A minibinder for a JAB domain-containing protein

The binder covers a surface of mixed character on its target, a JAB domain-containing protein from Alphaproteobacteria. Strands and loops supply aromatic and aliphatic side chains, while a helix and several loops add acidic ones. The 79-residue binder lays its second and third helices across this surface.

Target sequence: MQIALSSTVRKKICSELALSGRRETGGLLLAEQLDDQGRFRVVDVTVDPSGGESAYFERRPELHAQALEAFFEKNGNEFGRFNYLGEWHSHPSFPVDPSITDIRTMQAMVEDVGNIDFSVLMIVRLRMFVMLQVGTYLFMRGQHPQRVEMIDDPMPRSKRRFI

Starting binder sequence: SVVEELLEEGSKVNFTPFQRFLFMLLIYLYKMLEKKLKDAKEKGESEEIIELYETTLKILKKLAEGMIAQVAEYERLNQ

A model of the two together, with the target as the first chain:
């Protein structure tokens, strides 16, 4: 699995981290599948006004459902191309490694029988006012968390065609 | 039940791992919201809260059915 952040999403996350300061914030990762080789682009994120708690699905299922509907409608209901990918939250004063609590929460989400088979956790930190640090982890049933490779967005601005 | 019907219909198509992930998430959210609706009715919660949960359950069902229909159409076109 390889994940890119669009420039729009990078700016949105940086703005939210600047506004939240030392307070943890977070939300959902909403993504586009770029190919069948496991490459994804995060094209939007949600921001939970109450903070970045990992039990978000259990507390507010109605908010997740509304956010998913809005995202799918915006993208023409192309469910094979545009999907939920996982969650993100900030570590304002800590490394972008998952805490023990983060690991337990994400494992509980995927380990329960009849629930989702995998999910992604993206941890972010704003460094030096403008530098976004990212750590991304894949959680699958019965496996240790796996670090996910972050890649450059395959559609850089210099690819605007003048033909 | 709605969940059992969705799971039965979903078994008729071949989701990718990414699609199955989303489908199972919608099922999970549906189950949780059904429980919240039942509890809200038993507690006598406001009609606004009950309508919110009922409307959201319809949204989840529509999304799950839409996923099934779209994968079924893809499979039909690609045989």

All structures here, and all verdicts on whether a change helps, harms or preserves binding, are computed rather than measured. Each variant makes one change to the baseline, the best design up to that point.

1. What is the predicted effect of p.Leu25Gln on binding? None. Leucine in binder helix 2 rests against target Phe57, Tyr84 and Ile116. Glutamine loses Phe57 but keeps the other two, so its methylene groups may supply enough packing. Leu25 stays.

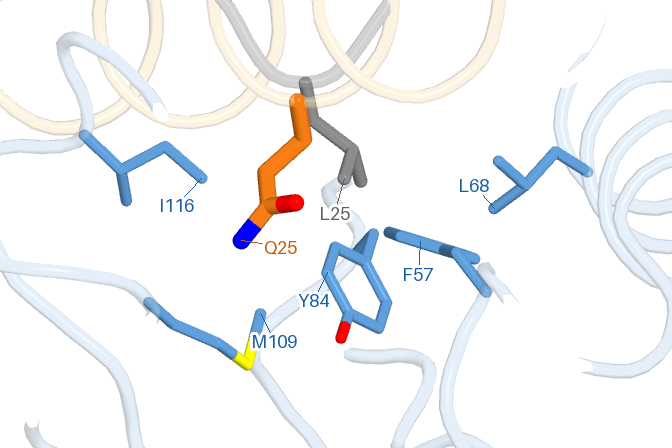
The p.Leu25Gln change, with the old side chain gray, the new one orange, and target residues including Phe57, Tyr84 and Ile116 blue. Throughout, dashed lines are the polar contacts of just the one model drawn; the text goes by what most predictions agree on, which may be fewer bonds.

2. Is the p.Lys36Leu variant modelled as a stronger binder than the baseline, or a weaker one? Neither; it is about equivalent. Both side chains reach from helix 2 to target Pro61, suggesting that leucine can stand in for lysine's hydrocarbon stem. Lys36 stays.

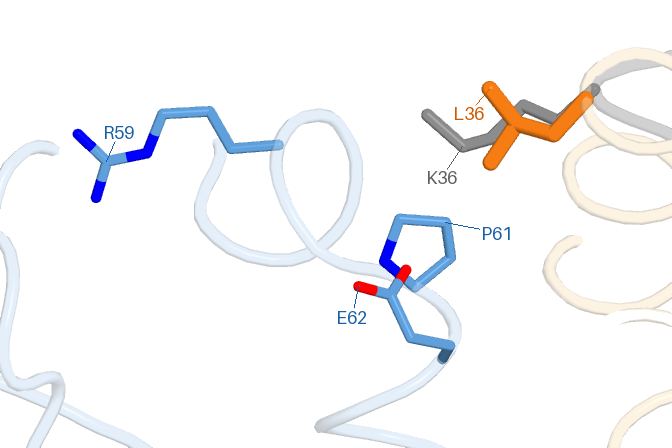
The p.Lys36Leu change beside target Arg59, Pro61 and Glu62.

3. Is it true that p.Arg20Val would impair recognition of the target? No; predicted recognition holds steady. This helix 2 arginine only grazes target Asp117, and valine only grazes target Asn115, so little appears to be at stake. Arg20 remains.

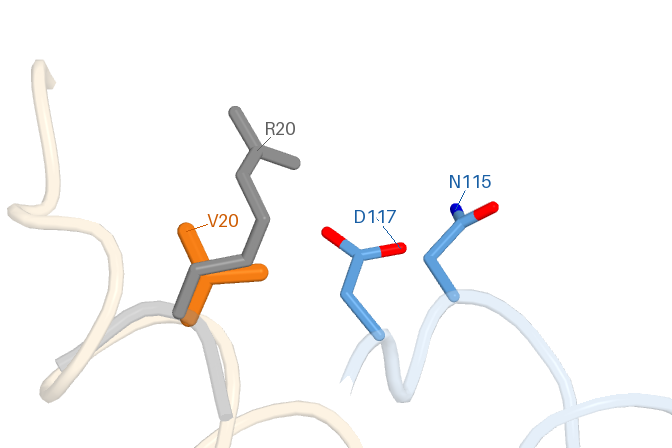
The p.Arg20Val change with target Asn115 and Asp117.

4. Does p.Phe21Asn sacrifice binding strength? No, predicted strength improves. Phenylalanine in helix 2 lies against target Tyr84, Leu85, Ile116 and Phe118. Asparagine keeps the last two contacts and forms hydrogen bonds to the backbone of target Asp117 and Phe118. Pairing a small amide with these polar groups probably outweighs the lost ring packing. Elsewhere, binder Lys62 gains a salt bridge to target Glu69. Asn21 enters the baseline.

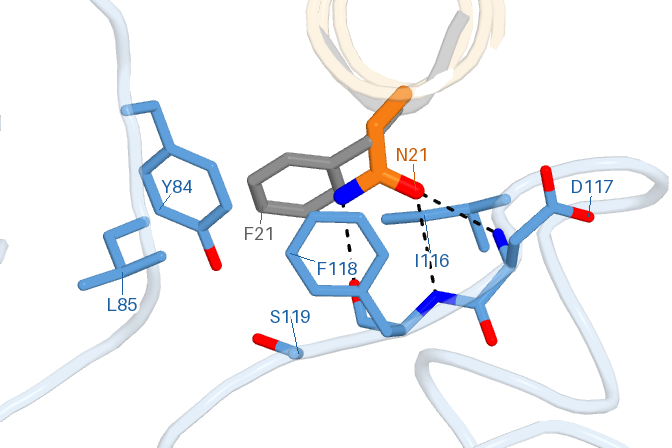
The p.Phe21Asn change among target Tyr84, Leu85, Ile116, Asp117 and Phe118.

5. What verdict describes the computed binding consequence of p.Gln70Glu? None. Glutamine in helix 3 hydrogen-bonds to the backbone of target Asn77 and Phe79. Glutamate, lacking the amide donor, loses the Asn77 bond but keeps the other and adds packing with target Glu78, apparently an even trade. Gln70 stays.

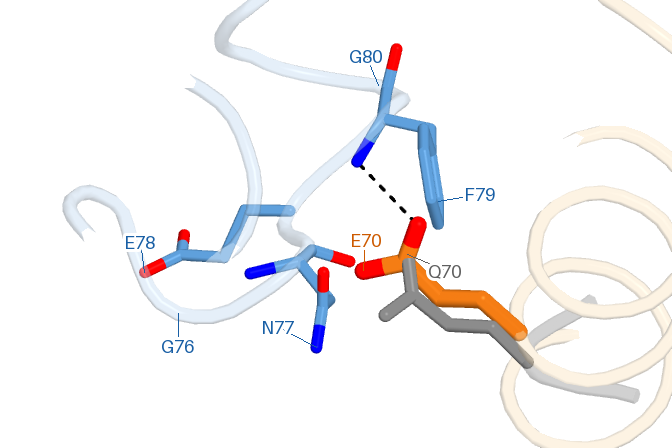
The p.Gln70Glu change near target Asn77, Glu78 and Phe79.

6. Should p.Leu22Tyr give a stronger binder than the baseline, or a weaker one? A weaker one, by prediction. Leucine in helix 2 contacts target Phe72 and Asn83. Tyrosine also reaches target Leu68, Phe79 and Tyr84, but a backbone hydrogen bond between binder Phe18 and target Asn83 disappears. The ring may crowd the site despite its wider reach. The change is dropped.

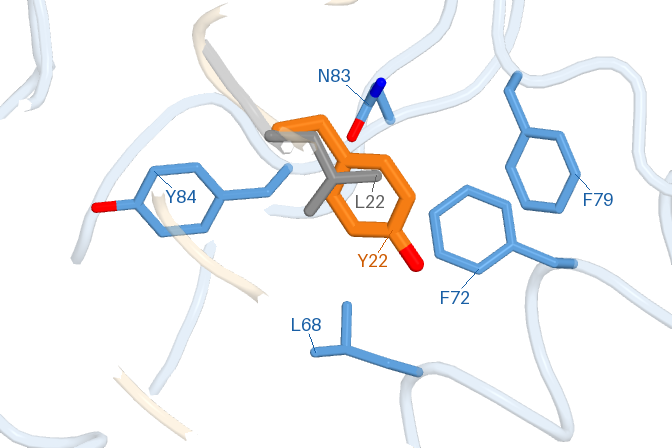
The p.Leu22Tyr change among target Leu68, Phe72, Phe79, Asn83 and Tyr84.

7. Recognition would suffer with p.Arg20Tyr: true or false? False; modelled recognition is much the same. In the current baseline, binder Arg20 forms a salt bridge with target Asp117. Tyrosine leans on that aspartate instead, which may offset losing the charge pair. Arg20 stays.

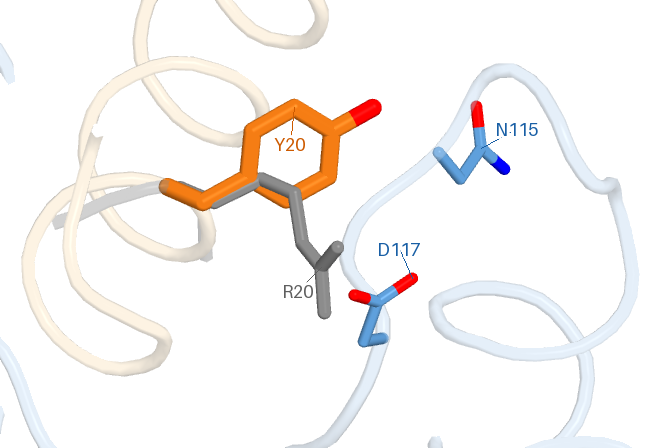
The p.Arg20Tyr change with target Asn115 and Asp117.

8. Does p.Leu52Phe cost binding strength? No, computed strength is preserved. Leucine in helix 3 touches target Glu62, and the larger ring extends to target Gln66 as well, while binder Lys62 loses its salt bridge to target Glu69. More hydrophobic surface probably earns little against these polar neighbors. Leu52 remains.

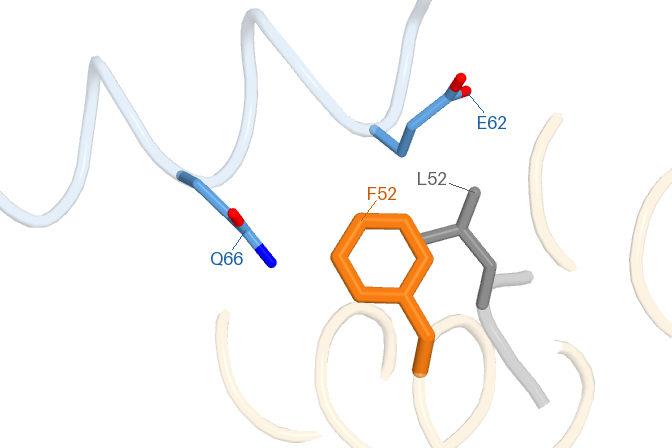
The p.Leu52Phe change beside target Glu62 and Gln66.

9. What is predicted for binding with p.Thr56Ser? Improvement. Serine keeps the hydroxyl at this helix 3 position and sheds a methyl group. Both residues sit against target Glu62, so the local contact does not explain the gain. The helices may settle differently: binder Leu33 now meets target Glu62, binder Leu63 meets target Leu68, and binder Phe18 shifts its packing from target Asn83 to Phe118. Ser56 is carried forward.

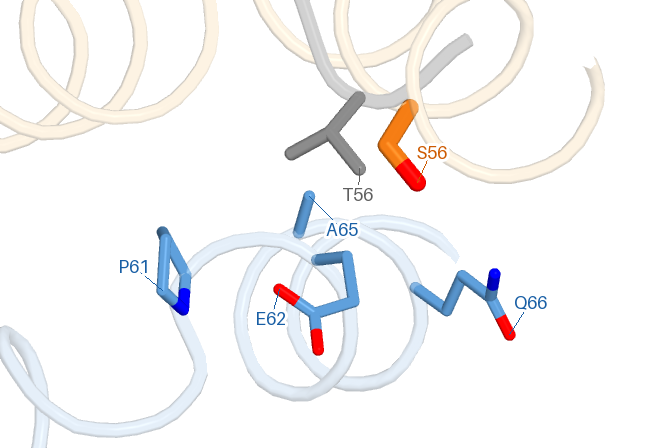
The p.Thr56Ser change with target Pro61, Glu62, Ala65 and Gln66.

10. Which describes the p.Leu63Tyr variant, stronger or weaker than the baseline? Neither; it is expected to bind equivalently. Leucine in helix 3 contacts target Leu68, Glu69, Phe72 and Phe79. Tyrosine gives up Leu68 and hydrogen-bonds to target Glu73, while binder Gln70 loses its bond to the backbone of target Phe79. Gains and losses seem to cancel, and Leu63 stays.

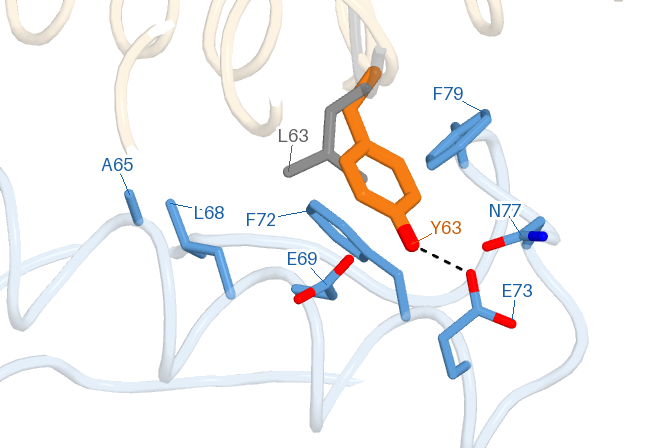
The p.Leu63Tyr change among target Leu68, Glu69, Phe72, Glu73 and Phe79.

11. Is it true that p.Leu22Lys would impair recognition? Yes, and the predicted loss is large. Lysine gives up leucine's contact with target Phe72, lies along target Asn83 and Tyr84, and hydrogen-bonds to the backbone of target Leu85. Meanwhile, binder Phe18 and Asn21 lose their hydrogen bonds to target Asn83 and Asp117, respectively. Burying a long, charged side chain and disturbing its neighbors probably costs far more than the new bond returns. The baseline is unchanged.

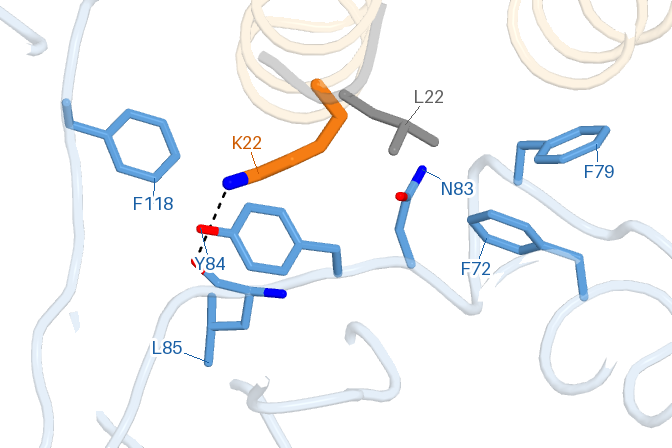
The p.Leu22Lys change near target Phe72, Asn83, Tyr84 and Leu85.

12. Does p.Leu22Gly sacrifice binding strength? No, modelled strength rises. Leucine's packing against target Phe72 and Asn83 gives way to faint contact with target Asn83 and Tyr84. One turn away, binder Phe18 gains packing with target Phe82, Asn83 and Leu85, though it loses target Phe118 and its backbone bond to Asn83. Glycine usually destabilizes helices, but here removing the side chain may let helix 2 seat better. Gly22 joins the baseline.

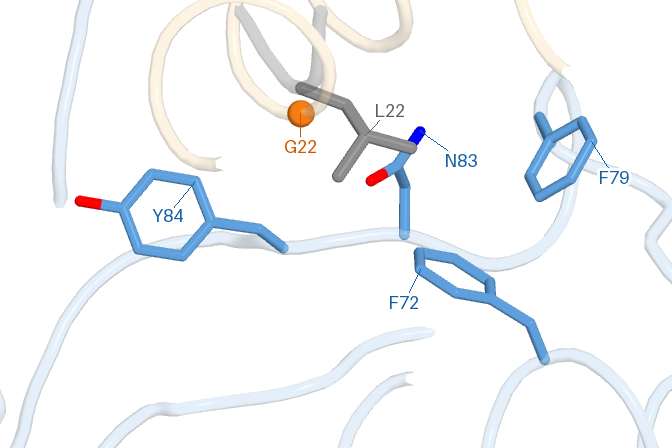
The p.Leu22Gly change near target Phe72, Phe79, Asn83 and Tyr84.

13. With binder Gly22 in place, what word sums up the predicted effect of p.Leu63Tyr? None. Tyrosine again trades leucine's contact with target Leu68 for a hydrogen bond to target Glu73, and it adds packing with target Glu73 and Phe79. The bond may merely replace those that both groups would make with water. Leu63 remains.

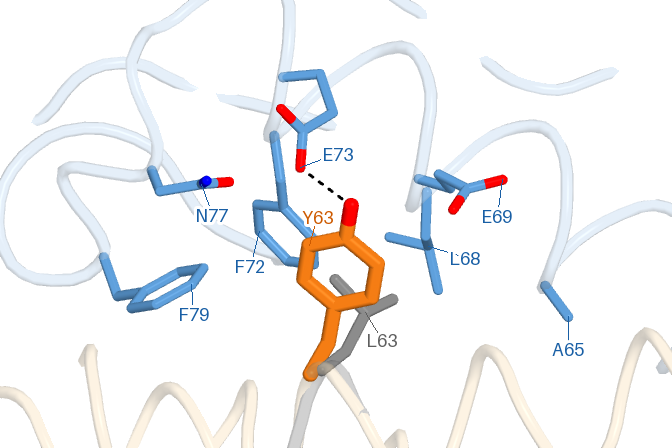
The p.Leu63Tyr change with target Leu68, Glu69, Phe72, Glu73 and Phe79.

14. Does p.Gln19Ser make a stronger binder or a weaker one? Neither; it is computed to match the baseline. Glutamine in helix 2 rests on target Gly80, whereas the shorter serine just brushes target Phe79, Gly80 and Asn83. That loop contact seems to contribute little. Gln19 stays.

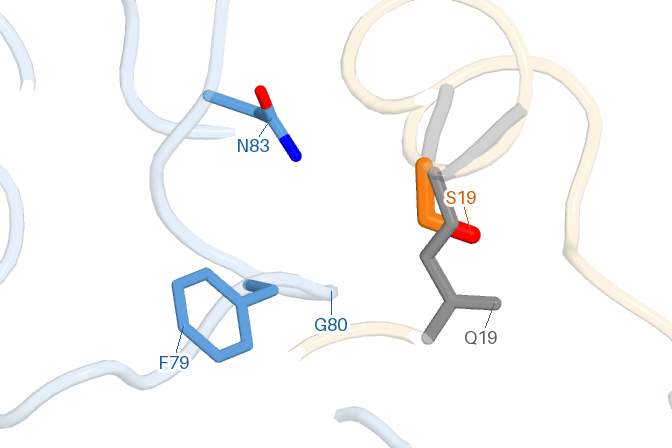
The p.Gln19Ser change beside target Phe79, Gly80 and Asn83.

15. True or false: would p.Leu26Val impair recognition? False; predicted recognition stays level. This helix 2 leucine only skims target Leu68, and valine makes no lasting contact with the target, so shortening it probably removes little of value. Leu26 remains.

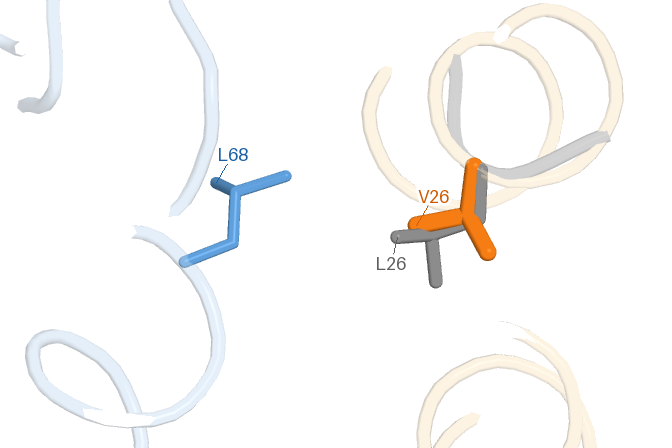
The p.Leu26Val change with target Leu68.

16. Does p.Phe18Ala give up binding strength? Yes, predicted strength falls. Near the start of helix 2, the ring nestles against target Gln33, Phe40, Phe82, Asn83 and Leu85. Alanine scarcely reaches target Gln33, Asn83 and Phe118, and binder Leu25 also loses touch with target Leu28. A methyl group apparently cannot cover this broad, partly aromatic patch of strands. Phe18 is kept.

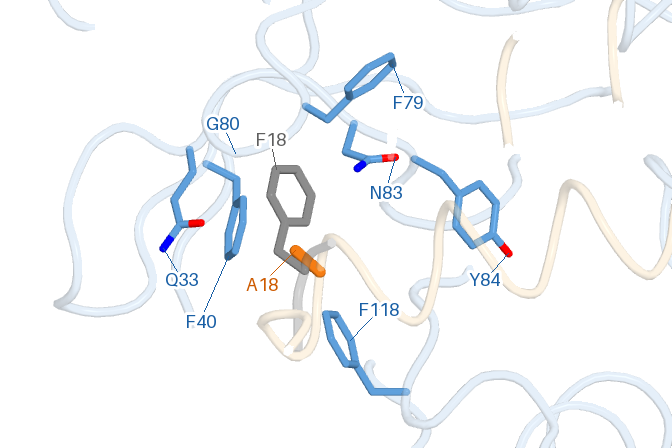
The p.Phe18Ala change among target Gln33, Phe40, Asn83 and Phe118.

17. What is the expected binding consequence of p.Ile59Lys? None. Isoleucine in helix 3 lies against target Glu69. Lysine keeps that contact, adds a salt bridge to it and reaches target Gln66, but binder Ser56 loses its hydrogen bond to Gln66. That loss, with the cost of stripping water from the charges, may cancel the benefit. Ile59 stays.

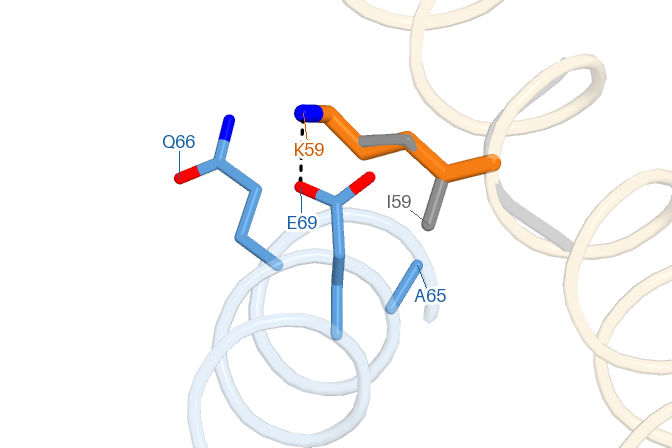
The p.Ile59Lys change beside target Ala65, Gln66 and Glu69.

The best design overall carries p.Phe21Asn, p.Leu22Gly and p.Thr56Ser. It is predicted to bind far better than the starting design, and its interface is modelled with confidence.

Final binder sequence: SVVEELLEEGSKVNFTPFQRNGFMLLIYLYKMLEKKLKDAKEKGESEEIIELYETSLKILKKLAEGMIAQVAEYERLNQ

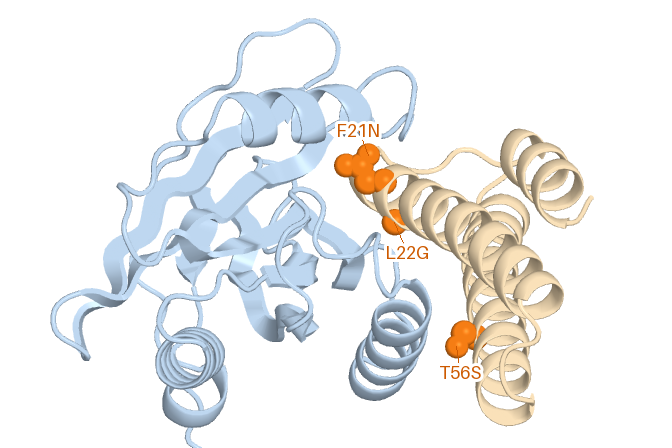
The whole final complex, with the target pale blue, the binder pale orange, and side chains that differ from the start as orange spheres.

Against this target, the predictions favor a particular arrangement early in binder helix 2: a large hydrophobic ring at position 18 to cover the target's strands, a small amide at 21 to bond with the backbone of target Asp117 and Phe118, and glycine at 22. In helix 3, they prefer serine to threonine at 56, beside target Glu62 and Gln66.

Hydrophobic packing supports this core in the model, with binder Leu25, Tyr28 and Leu29 around target Phe57, and binder Leu63 and Met67 against target Phe72. The alternatives tried at binder positions 19, 20, 25, 26, 36, 52, 59, 63 and 70 make little predicted difference, even when they add a hydrogen bond or salt bridge. The predictions argue against trimming position 18 to alanine, and against placing a bulky tyrosine or, above all, a charged lysine at 22.